Scientist: The target is a carboxypeptidase regulatory-like domain-containing protein from Chitinophagales.

Target sequence: MKRNLIPFALIVFLFSSMSACENGPGEGGTSTIKGKIFIQNYNGSGNLVSEYYAPEERVYIIYGDADFYGNDTRTSYDGTYEFQYLRKGSYTVFAYSDCDTCASGTEAIKAMTEITDNHSTVELPDIILKR

Starting nanobody sequence: EVQLVESGGGLVQAGESLRLSCAASGSIFRWYIMGWYRQPPGKQREGVAAIDSDGETFYAESVKGRFAISKANAKNTVYLQMNSLRPEDTAVYYCKVDIRRGIYWGQGTQVTVSS

Co-folded model of the target and the binder:
């Protein structure tokens, strides 16, 4: 009886294409992560002088445990950002804030979440940036 | 207005090294990510390595352990040290500066790795 084996490379490819573990976080899904960027401006005395939902702010997303961010976007007129067409899995959204206690003077403010359902929208709490 | 000056590309043999540099015009940026993207022949542009204002680094999986990104204090300049180069690293390498006001791209520098 002859075994009609698919070449090992094809078997590995088919296995990778069919694996639910290989369909982790990333683009190619049907779900959305959204949220808002809120800016607080302080004066030299430490008093809040203005605050608002900020347009045109840079926002970044990391897919799962990837070491390079997967995408970036800008907030719209009302401070809203969106990352669309996402698969289920874990995500980290971040933007940069002032940090007077940090050696660099800045820090990344991160919000982590998980998409558990297809065709869903996950709304994160406001990301608050000091300026 | 931000202008980017890229340098360091060229033709090398597999296994050799190159160092790319990208200098941004103007004063030191407070909130930034600076780094490198590449466009291999016939393919879409992809991220390679980046460093942020905190000094945190980002690497594509394909270059980890071979490429190192660094920044020069007070020069608004980032460097990409590319070691153990392979023919698959052949691409136009673009500097990218991502700051509050926008995203800025360099004109690109060719890196060609022959076998």
């Amino acid at each position: 009886m002859k075994r009609n084996l698919i070449p090992f490379a094809l078997i590995v490819f088919l296995f990778s294409s069919m694996s639910a573990c290989e369909n982790g976080p990333g683009e190619g899904g049907t779900s959305t992560i959204k949220g808002k960027i809120f800016i607080q401006n302080y004066n030299g005395s430490g008093n809040l002088v203005s605050e608002y939902y900020a347009p045109e702010e840079r926002v970044y997303i990391i897919y799962g445990d990837a070491d390079f961010y997967g995408n970036d976007t800008r907030t719209s007129y009302d401070g809203t950002y969106e990352f669309q067409y996402l698969r289920k899995g874990s995500y980290t959204v971040f933007a940069y804030s002032d940090c007077d206690t940090c050696a660099s003077g800045t820090e990344a403010i991160k919000a982590m979440t998980e998409i558990t359902d297809n065709h869903s929208t996950v709304e994160l709490p406001d990301i608050i940036l000091k300026r | 207005e931000v202008q980017l000056v890229e340098s360091g590309g060229g033709l090398v043999q597999a296994g050799e090294s190159l160092r790319l540099s990208c200098a941004a015009s103007g004063s030191i940026f407070r909130w930034y990510i600076m780094g490198w993207y590449r466009q291999p022949p016939g393919k879409q542009r992809e991220g390679v390595a980046a460093i942020d204002s905190d000094g945190e680094t980002f690497y594509a999986e394909s270059v980890k352990g071979r490429f190192a990104i660094s920044k020069a204090n007070a020069k608004n300049t980032v460097y990409l040290q590319m070691n153990s180069l392979r023919p698959e690293d052949t691409a136009v390498y673009y500097c990218k500066v991502d700051i509050r006001r926008g995203i800025y791209w360099g004109q690109g520098t060719q890196v060609t790795v022959s076998s």

All structures and binding effects here are predicted by computation, not measured in a laboratory. What does the binder replacement S53P do?

Colleague: Ser53, in CDR2, hydrogen-bonds to the target's Thr106. The predicted effect is neutral, so the starting sequence remains the working design. Proline only grazes target Tyr96, Ser104 and Thr106. Binder Trp31 loses contacts while Arg30 and Tyr32 gain some, which may even things out.

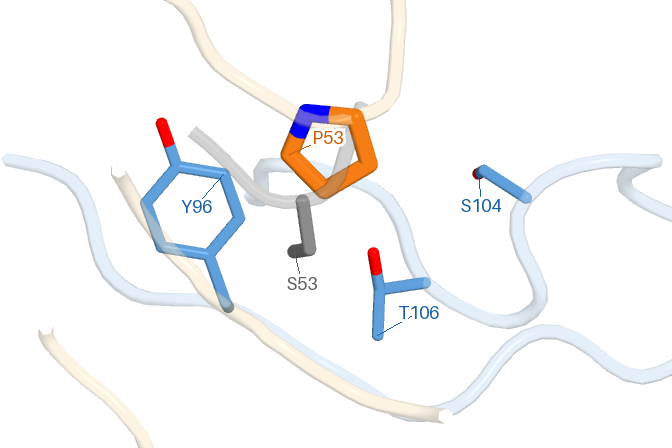
S53P near target Tyr96, Ser104 and Thr106, with the old side chain gray, the new one orange and target residues blue. These views use one predicted model apiece and draw its polar contacts as dashes; a bond that most other predictions lack is treated as absent in the text.

Scientist: What about I33F, in CDR1?

Colleague: Ile33 rests against the target's Tyr60, Tyr69 and Tyr96. Phenylalanine is predicted to destabilize the complex, so isoleucine stays. The ring keeps those partners and reaches target Phe94, but binder Trp31 loses its hold on target Tyr96 and Asp98. The extra bulk may displace the loop.

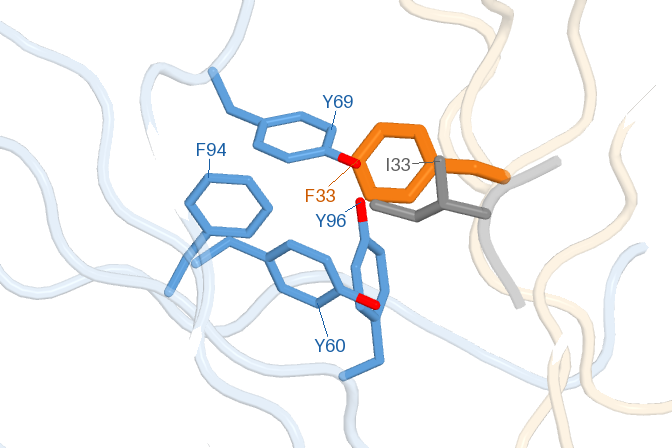
I33F with target Tyr60, Tyr69, Phe94 and Tyr96.

Scientist: And R30K, in the same loop?

Colleague: Arg30 lies against the target's Asp98, forms a salt bridge with it, and hydrogen-bonds to the backbone of target Gly105. The predicted effect is positive, and R30K enters the working design. Lysine keeps the bridge and touches target Thr106. Binder Trp31 gives up target Asp98 and Arg131, while binder Arg100 now touches the latter. A slimmer positive side chain may fit more easily here.

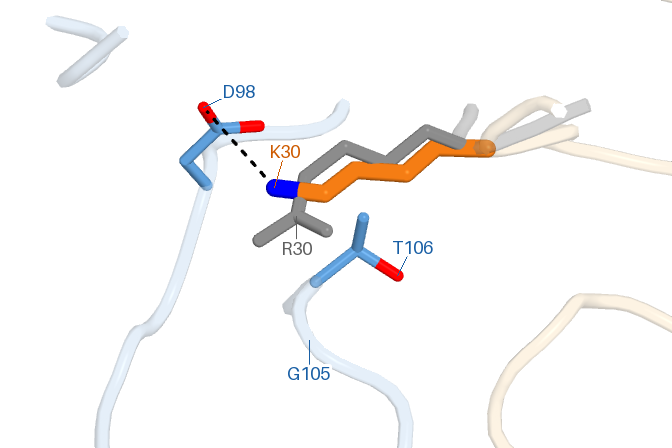
R30K with target Asp98, Gly105 and Thr106.

Scientist: The binder has its own Asp98, in CDR3. What happens with D98P?

Colleague: That aspartate touches and hydrogen-bonds to the target's Tyr60, near the like-charged target Asp72. The predicted effect is strongly negative, and the candidate is dropped. No reliable binding arrangement emerges, so there are no new contacts to describe. Proline cannot make that hydrogen bond, and its rigid backbone may distort CDR3.

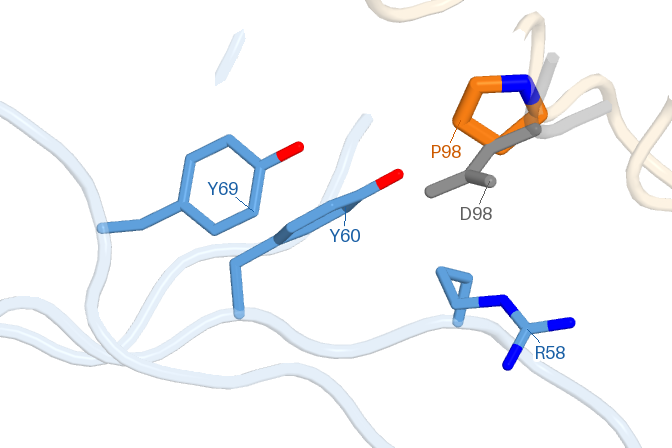
D98P with target Arg58, Tyr60 and Tyr69.

Scientist: How does I99T fare, one position along?

Colleague: Ile99 has no lasting contact with the target. Threonine is predicted to stabilize the complex and joins R30K in the working design. It finds no steady partner either. Elsewhere, binder Tyr32 meets target Thr106, binder Asp54 loses its bond to target Ser104, and binder Asp98 no longer sits close to target Asp72. The benefit is probably indirect, perhaps a loop adjustment that eases charge repulsion.

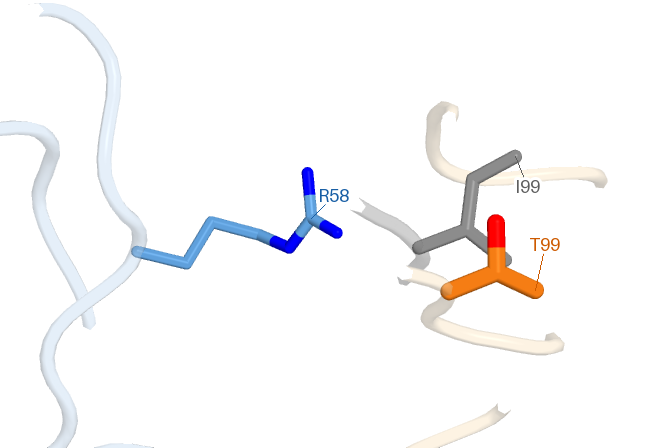
I99T with target Arg58.

Scientist: What does D52L do in CDR2?

Colleague: Asp52 sits against the target's Tyr96 and hydrogen-bonds to it. Here the predicted effect is negative, so aspartate is retained. Leucine only brushes target Phe94 and Tyr96, and binder Phe58 loses Phe94, although CDR1 gains contacts. This spot seems to need a polar partner for the tyrosine, despite its aromatic surroundings.

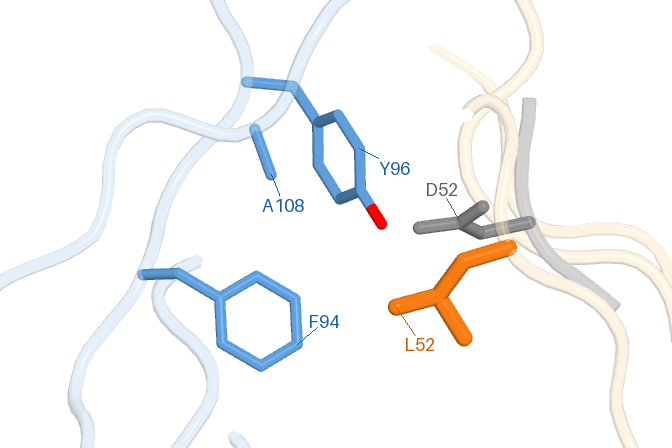
D52L with target Phe94, Tyr96 and Ala108.

Scientist: And F58L, further along CDR2?

Colleague: Phe58 spans the target's Asp67, Phe68, Tyr69 and Phe94. Leucine is predicted to destabilize the complex greatly and is not kept. It holds those partners except Phe94, and binder Lys30 loses its bridge to target Asp98. Leucine's branched shape may sit awkwardly, but the contacts alone don't explain so large an effect.

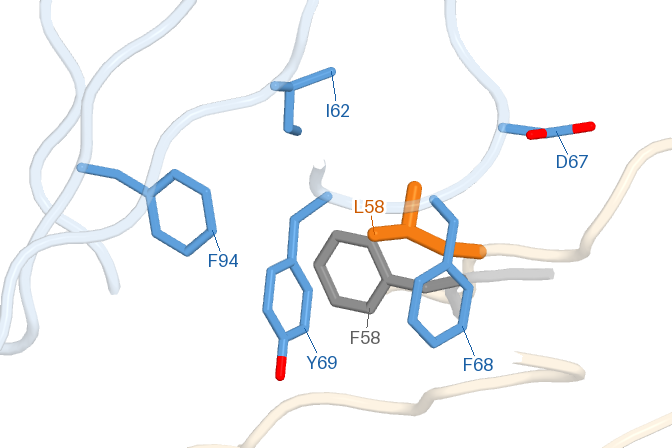
F58L with target Ile62, Asp67, Phe68, Tyr69 and Phe94.

Scientist: What comes of R100G, in CDR3?

Colleague: In the working design, Arg100 forms a salt bridge with the target's Asp98 and lies near its like-charged Arg131. The predicted effect is sharply negative, so arginine stays. Glycine makes no consistent contact, and the binder shifts, separating its Ile33 from target Tyr69 and its Tyr37 from target Phe68. Losing the bridge and loosening the loop probably outweigh any relief from repulsion.

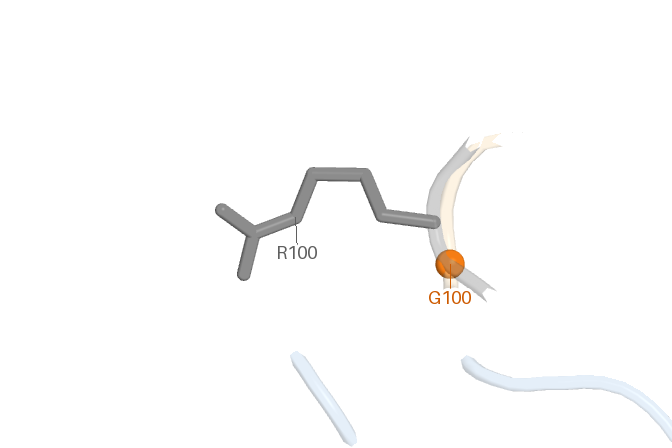
R100G, with the old binder laid onto the new pose and no target residue close enough to draw.

Scientist: Back in CDR1, what about Y32R?

Colleague: Tyr32 leans on the target's Tyr96 and Thr106 and hydrogen-bonds to its Arg131. This replacement is predicted to destabilize the complex and is set aside. Arginine still touches Tyr96 and Thr106 and adds a salt bridge to target Glu57, but it brings positive charge near Arg131, which may cost more than the bridge earns. Binder Lys30 also switches its bridge from target Asp98 to target Asp100, and binder Tyr37 leaves target Phe68.

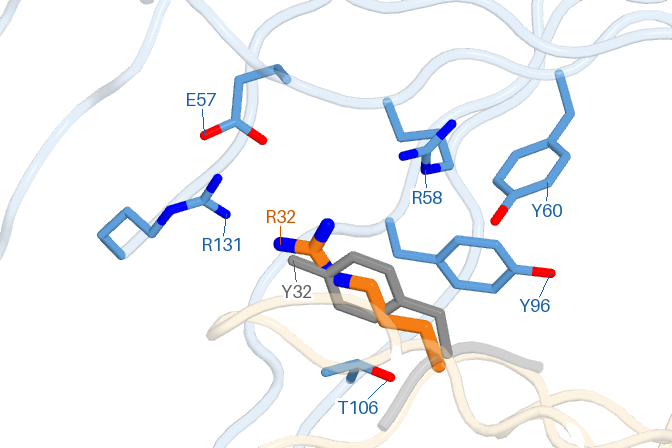
Y32R with target Glu57, Arg58, Tyr60, Tyr96, Thr106 and Arg131.

Scientist: How does the candidate with F58M compare?

Colleague: Phe58 still covers the target's Asp67, Phe68, Tyr69 and Phe94. The predicted effect is positive, so the working design now carries R30K, I99T and F58M. Methionine touches only Asp67 and Phe68. Binder Lys96 gains a hydrogen bond to target Tyr69. Around target Asp67, binder Tyr59 rearranges its backbone hydrogen bond, binder Lys64 loses a salt bridge, and the like-charged binder Glu61 is no longer close. A flexible, unbranched chain may let this region settle where leucine cannot. Both replacements lose Phe94, so that loss alone cannot explain leucine's result.

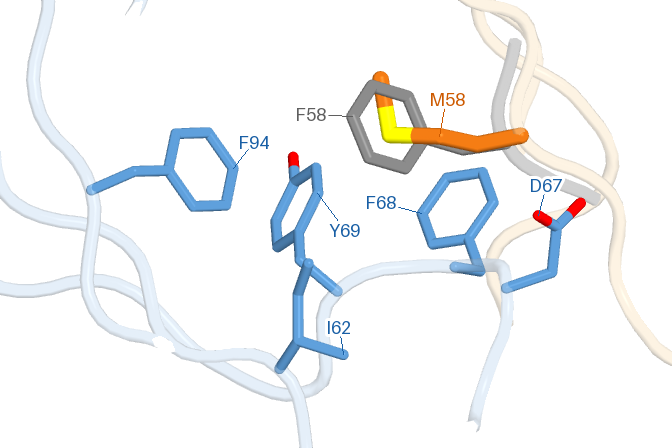
F58M with target Ile62, Asp67, Phe68, Tyr69 and Phe94.

Scientist: What happens with S53Y?

Colleague: Ser53 now nestles against the target's Thr106, hydrogen-bonding to its side chain and backbone, while its own backbone bonds to target Ser104. Tyrosine is predicted to destabilize the complex, so serine remains. The ring merely skims those residues, and CDR1 loses contacts with target Asp98 and Thr106. Since compact proline was tolerated earlier, bulk is a plausible problem.

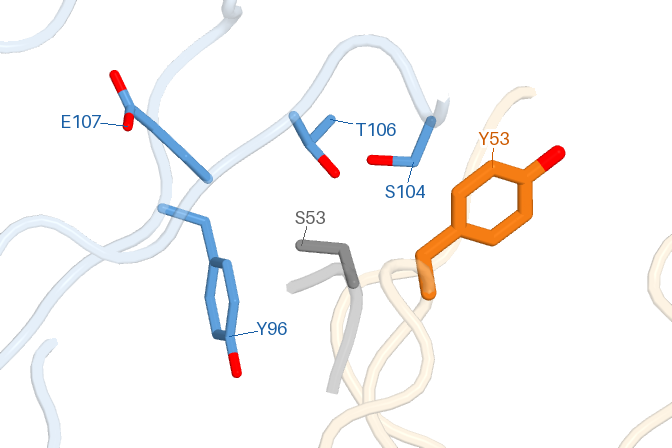
S53Y with target Tyr96, Ser104, Thr106 and Glu107.

Scientist: And D52N?

Colleague: Asp52 still touches and hydrogen-bonds to the target's Tyr96. The predicted effect is negative, leaving the working design unchanged. Asparagine stays against the tyrosine without the hydrogen bond. Target Asp67 regains its bridge with binder Lys64 but loses its bond to binder Tyr59. Leucine also lacked the bond to Tyr96, which suggests that the carboxylate matters as an acceptor.

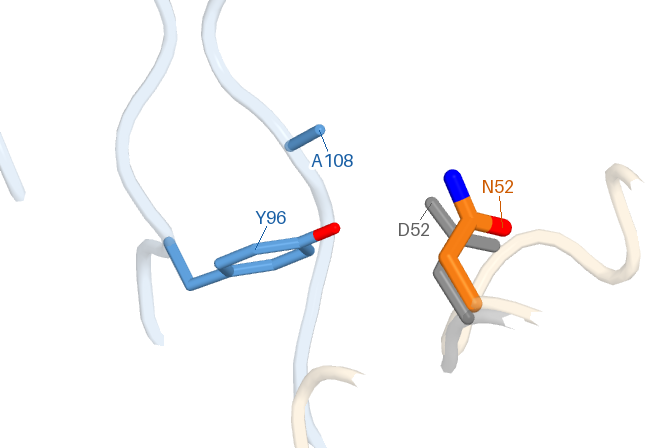
D52N with target Tyr96 and Ala108.

Scientist: What does Y32R do now that Met58 is present?

Colleague: Here Tyr32 contacts the target's Tyr96 and Thr106, without the bond to Arg131. The predicted effect is strongly negative, and tyrosine is kept. Arginine preserves those contacts and again approaches target Arg131, this time with no bridge to target Glu57. Uncompensated repulsion may explain the larger penalty, even though binder Lys30 gains contacts.

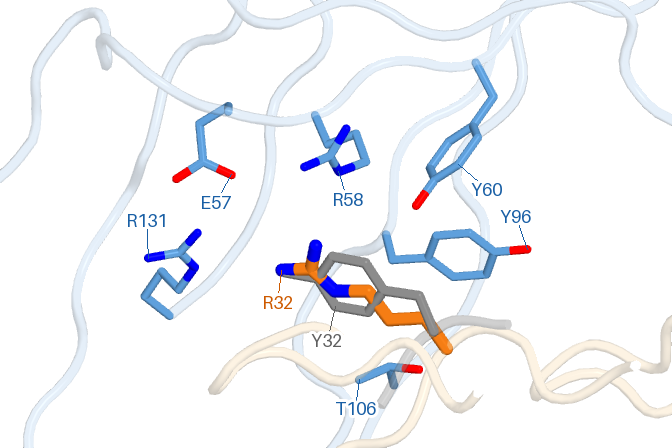
Y32R with target Glu57, Arg58, Tyr60, Tyr96, Thr106 and Arg131.

Scientist: How about A50K, in CDR2?

Colleague: Ala50 sits against the target's Phe68. Lysine is predicted to destabilize the complex severely and is discarded. It still touches Phe68, but the binder moves, and its framework Tyr37 loses both that ring and a hydrogen bond to target Tyr69. There is probably too little room for a long, charged chain.

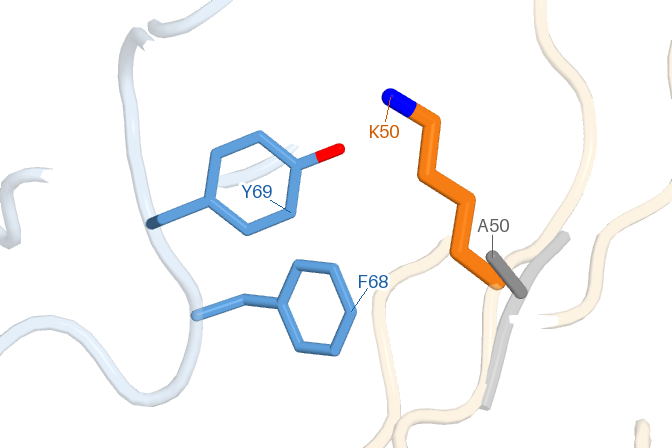
A50K with target Phe68 and Tyr69, the old binder laid onto the new pose.

Scientist: What is the effect of Y59L?

Colleague: Tyr59, also in CDR2, hydrogen-bonds through its backbone to the target's Asp67. The predicted effect is negative by a wide margin, so tyrosine stays. Leucine makes only glancing contact with target Asp67 and Phe68. Binder Ile33 loses target Tyr69, and binder Ser53 loses backbone-mediated bonds with target Ser104 and Thr106. Leucine has the same backbone atoms, so the tyrosine ring may serve to hold CDR2 in shape.

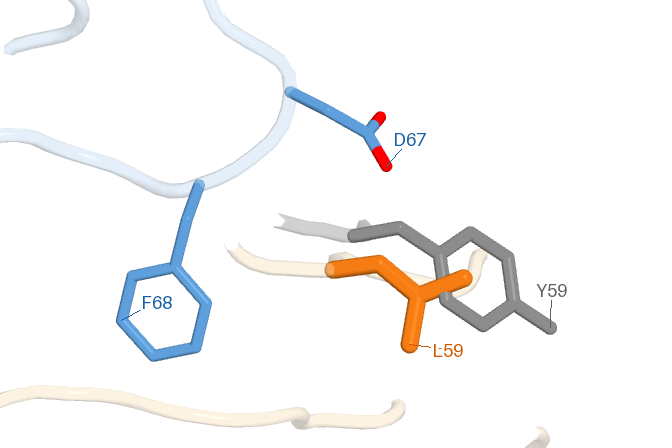
Y59L with target Asp67 and Phe68.

Scientist: And I33P?

Colleague: Ile33 lies among the target's Tyr60, Tyr69 and Tyr96. Proline is predicted to destabilize the complex greatly and is not adopted. The binder cannot be placed with confidence, so contacts offer no explanation. Proline may bend the backbone and fill the space between the tyrosines poorly.

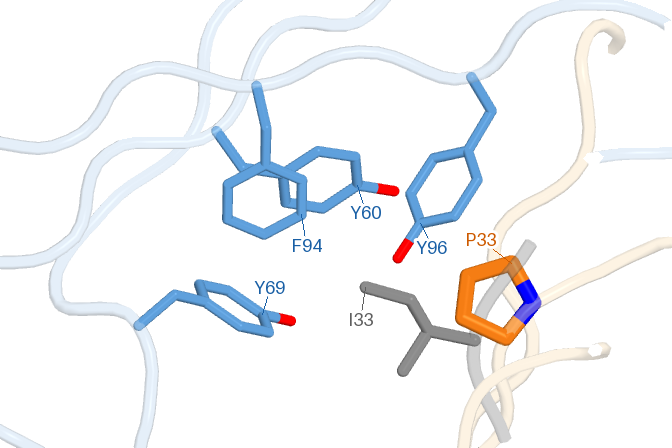
I33P laid onto the earlier design's pose, with target Tyr60, Tyr69, Phe94 and Tyr96.

Scientist: Which design is best overall?

Colleague: The one carrying R30K, I99T and F58M. Together they are predicted to stabilize the complex greatly relative to the start, and the interface is modelled with confidence.

Final sequence: EVQLVESGGGLVQAGESLRLSCAASGSIFKWYIMGWYRQPPGKQREGVAAIDSDGETMYAESVKGRFAISKANAKNTVYLQMNSLRPEDTAVYYCKVDTRRGIYWGQGTQVTVSS

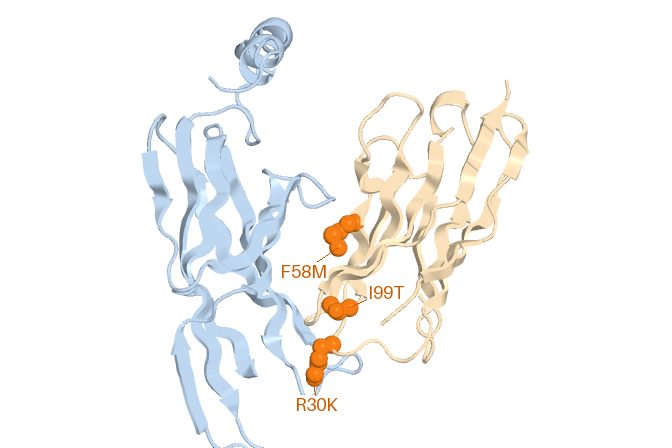
The whole final complex, with the target pale blue, the binder pale orange and the side chains changed by R30K, F58M and I99T as orange spheres.

Scientist: So what does this target want from a binder?

Colleague: The predictions favor a close fit to its aromatic patch of Tyr60, Phe68, Tyr69 and Tyr96. On the binder, that means a medium-sized hydrophobic Ile33, a small Ala50, a flexible Met58 and the ring of Tyr37, with Asp52, Lys96 and Asp98 hydrogen-bonding to the target's tyrosines.

Beside that patch, they favor positive side chains at binder positions 30 and 100 facing target Asp98, and an uncharged Tyr32 and compact Ser53 against target Thr106. Binder Tyr59 and Thr99 seem to help through loop shape.

They argue against proline at binder positions 33 and 98, extra bulk at 33, 50 and 53, leucine at 58 and 59, glycine at 100, removing the carboxylate at 52, and placing positive charge at 32 beside the target's Arg131.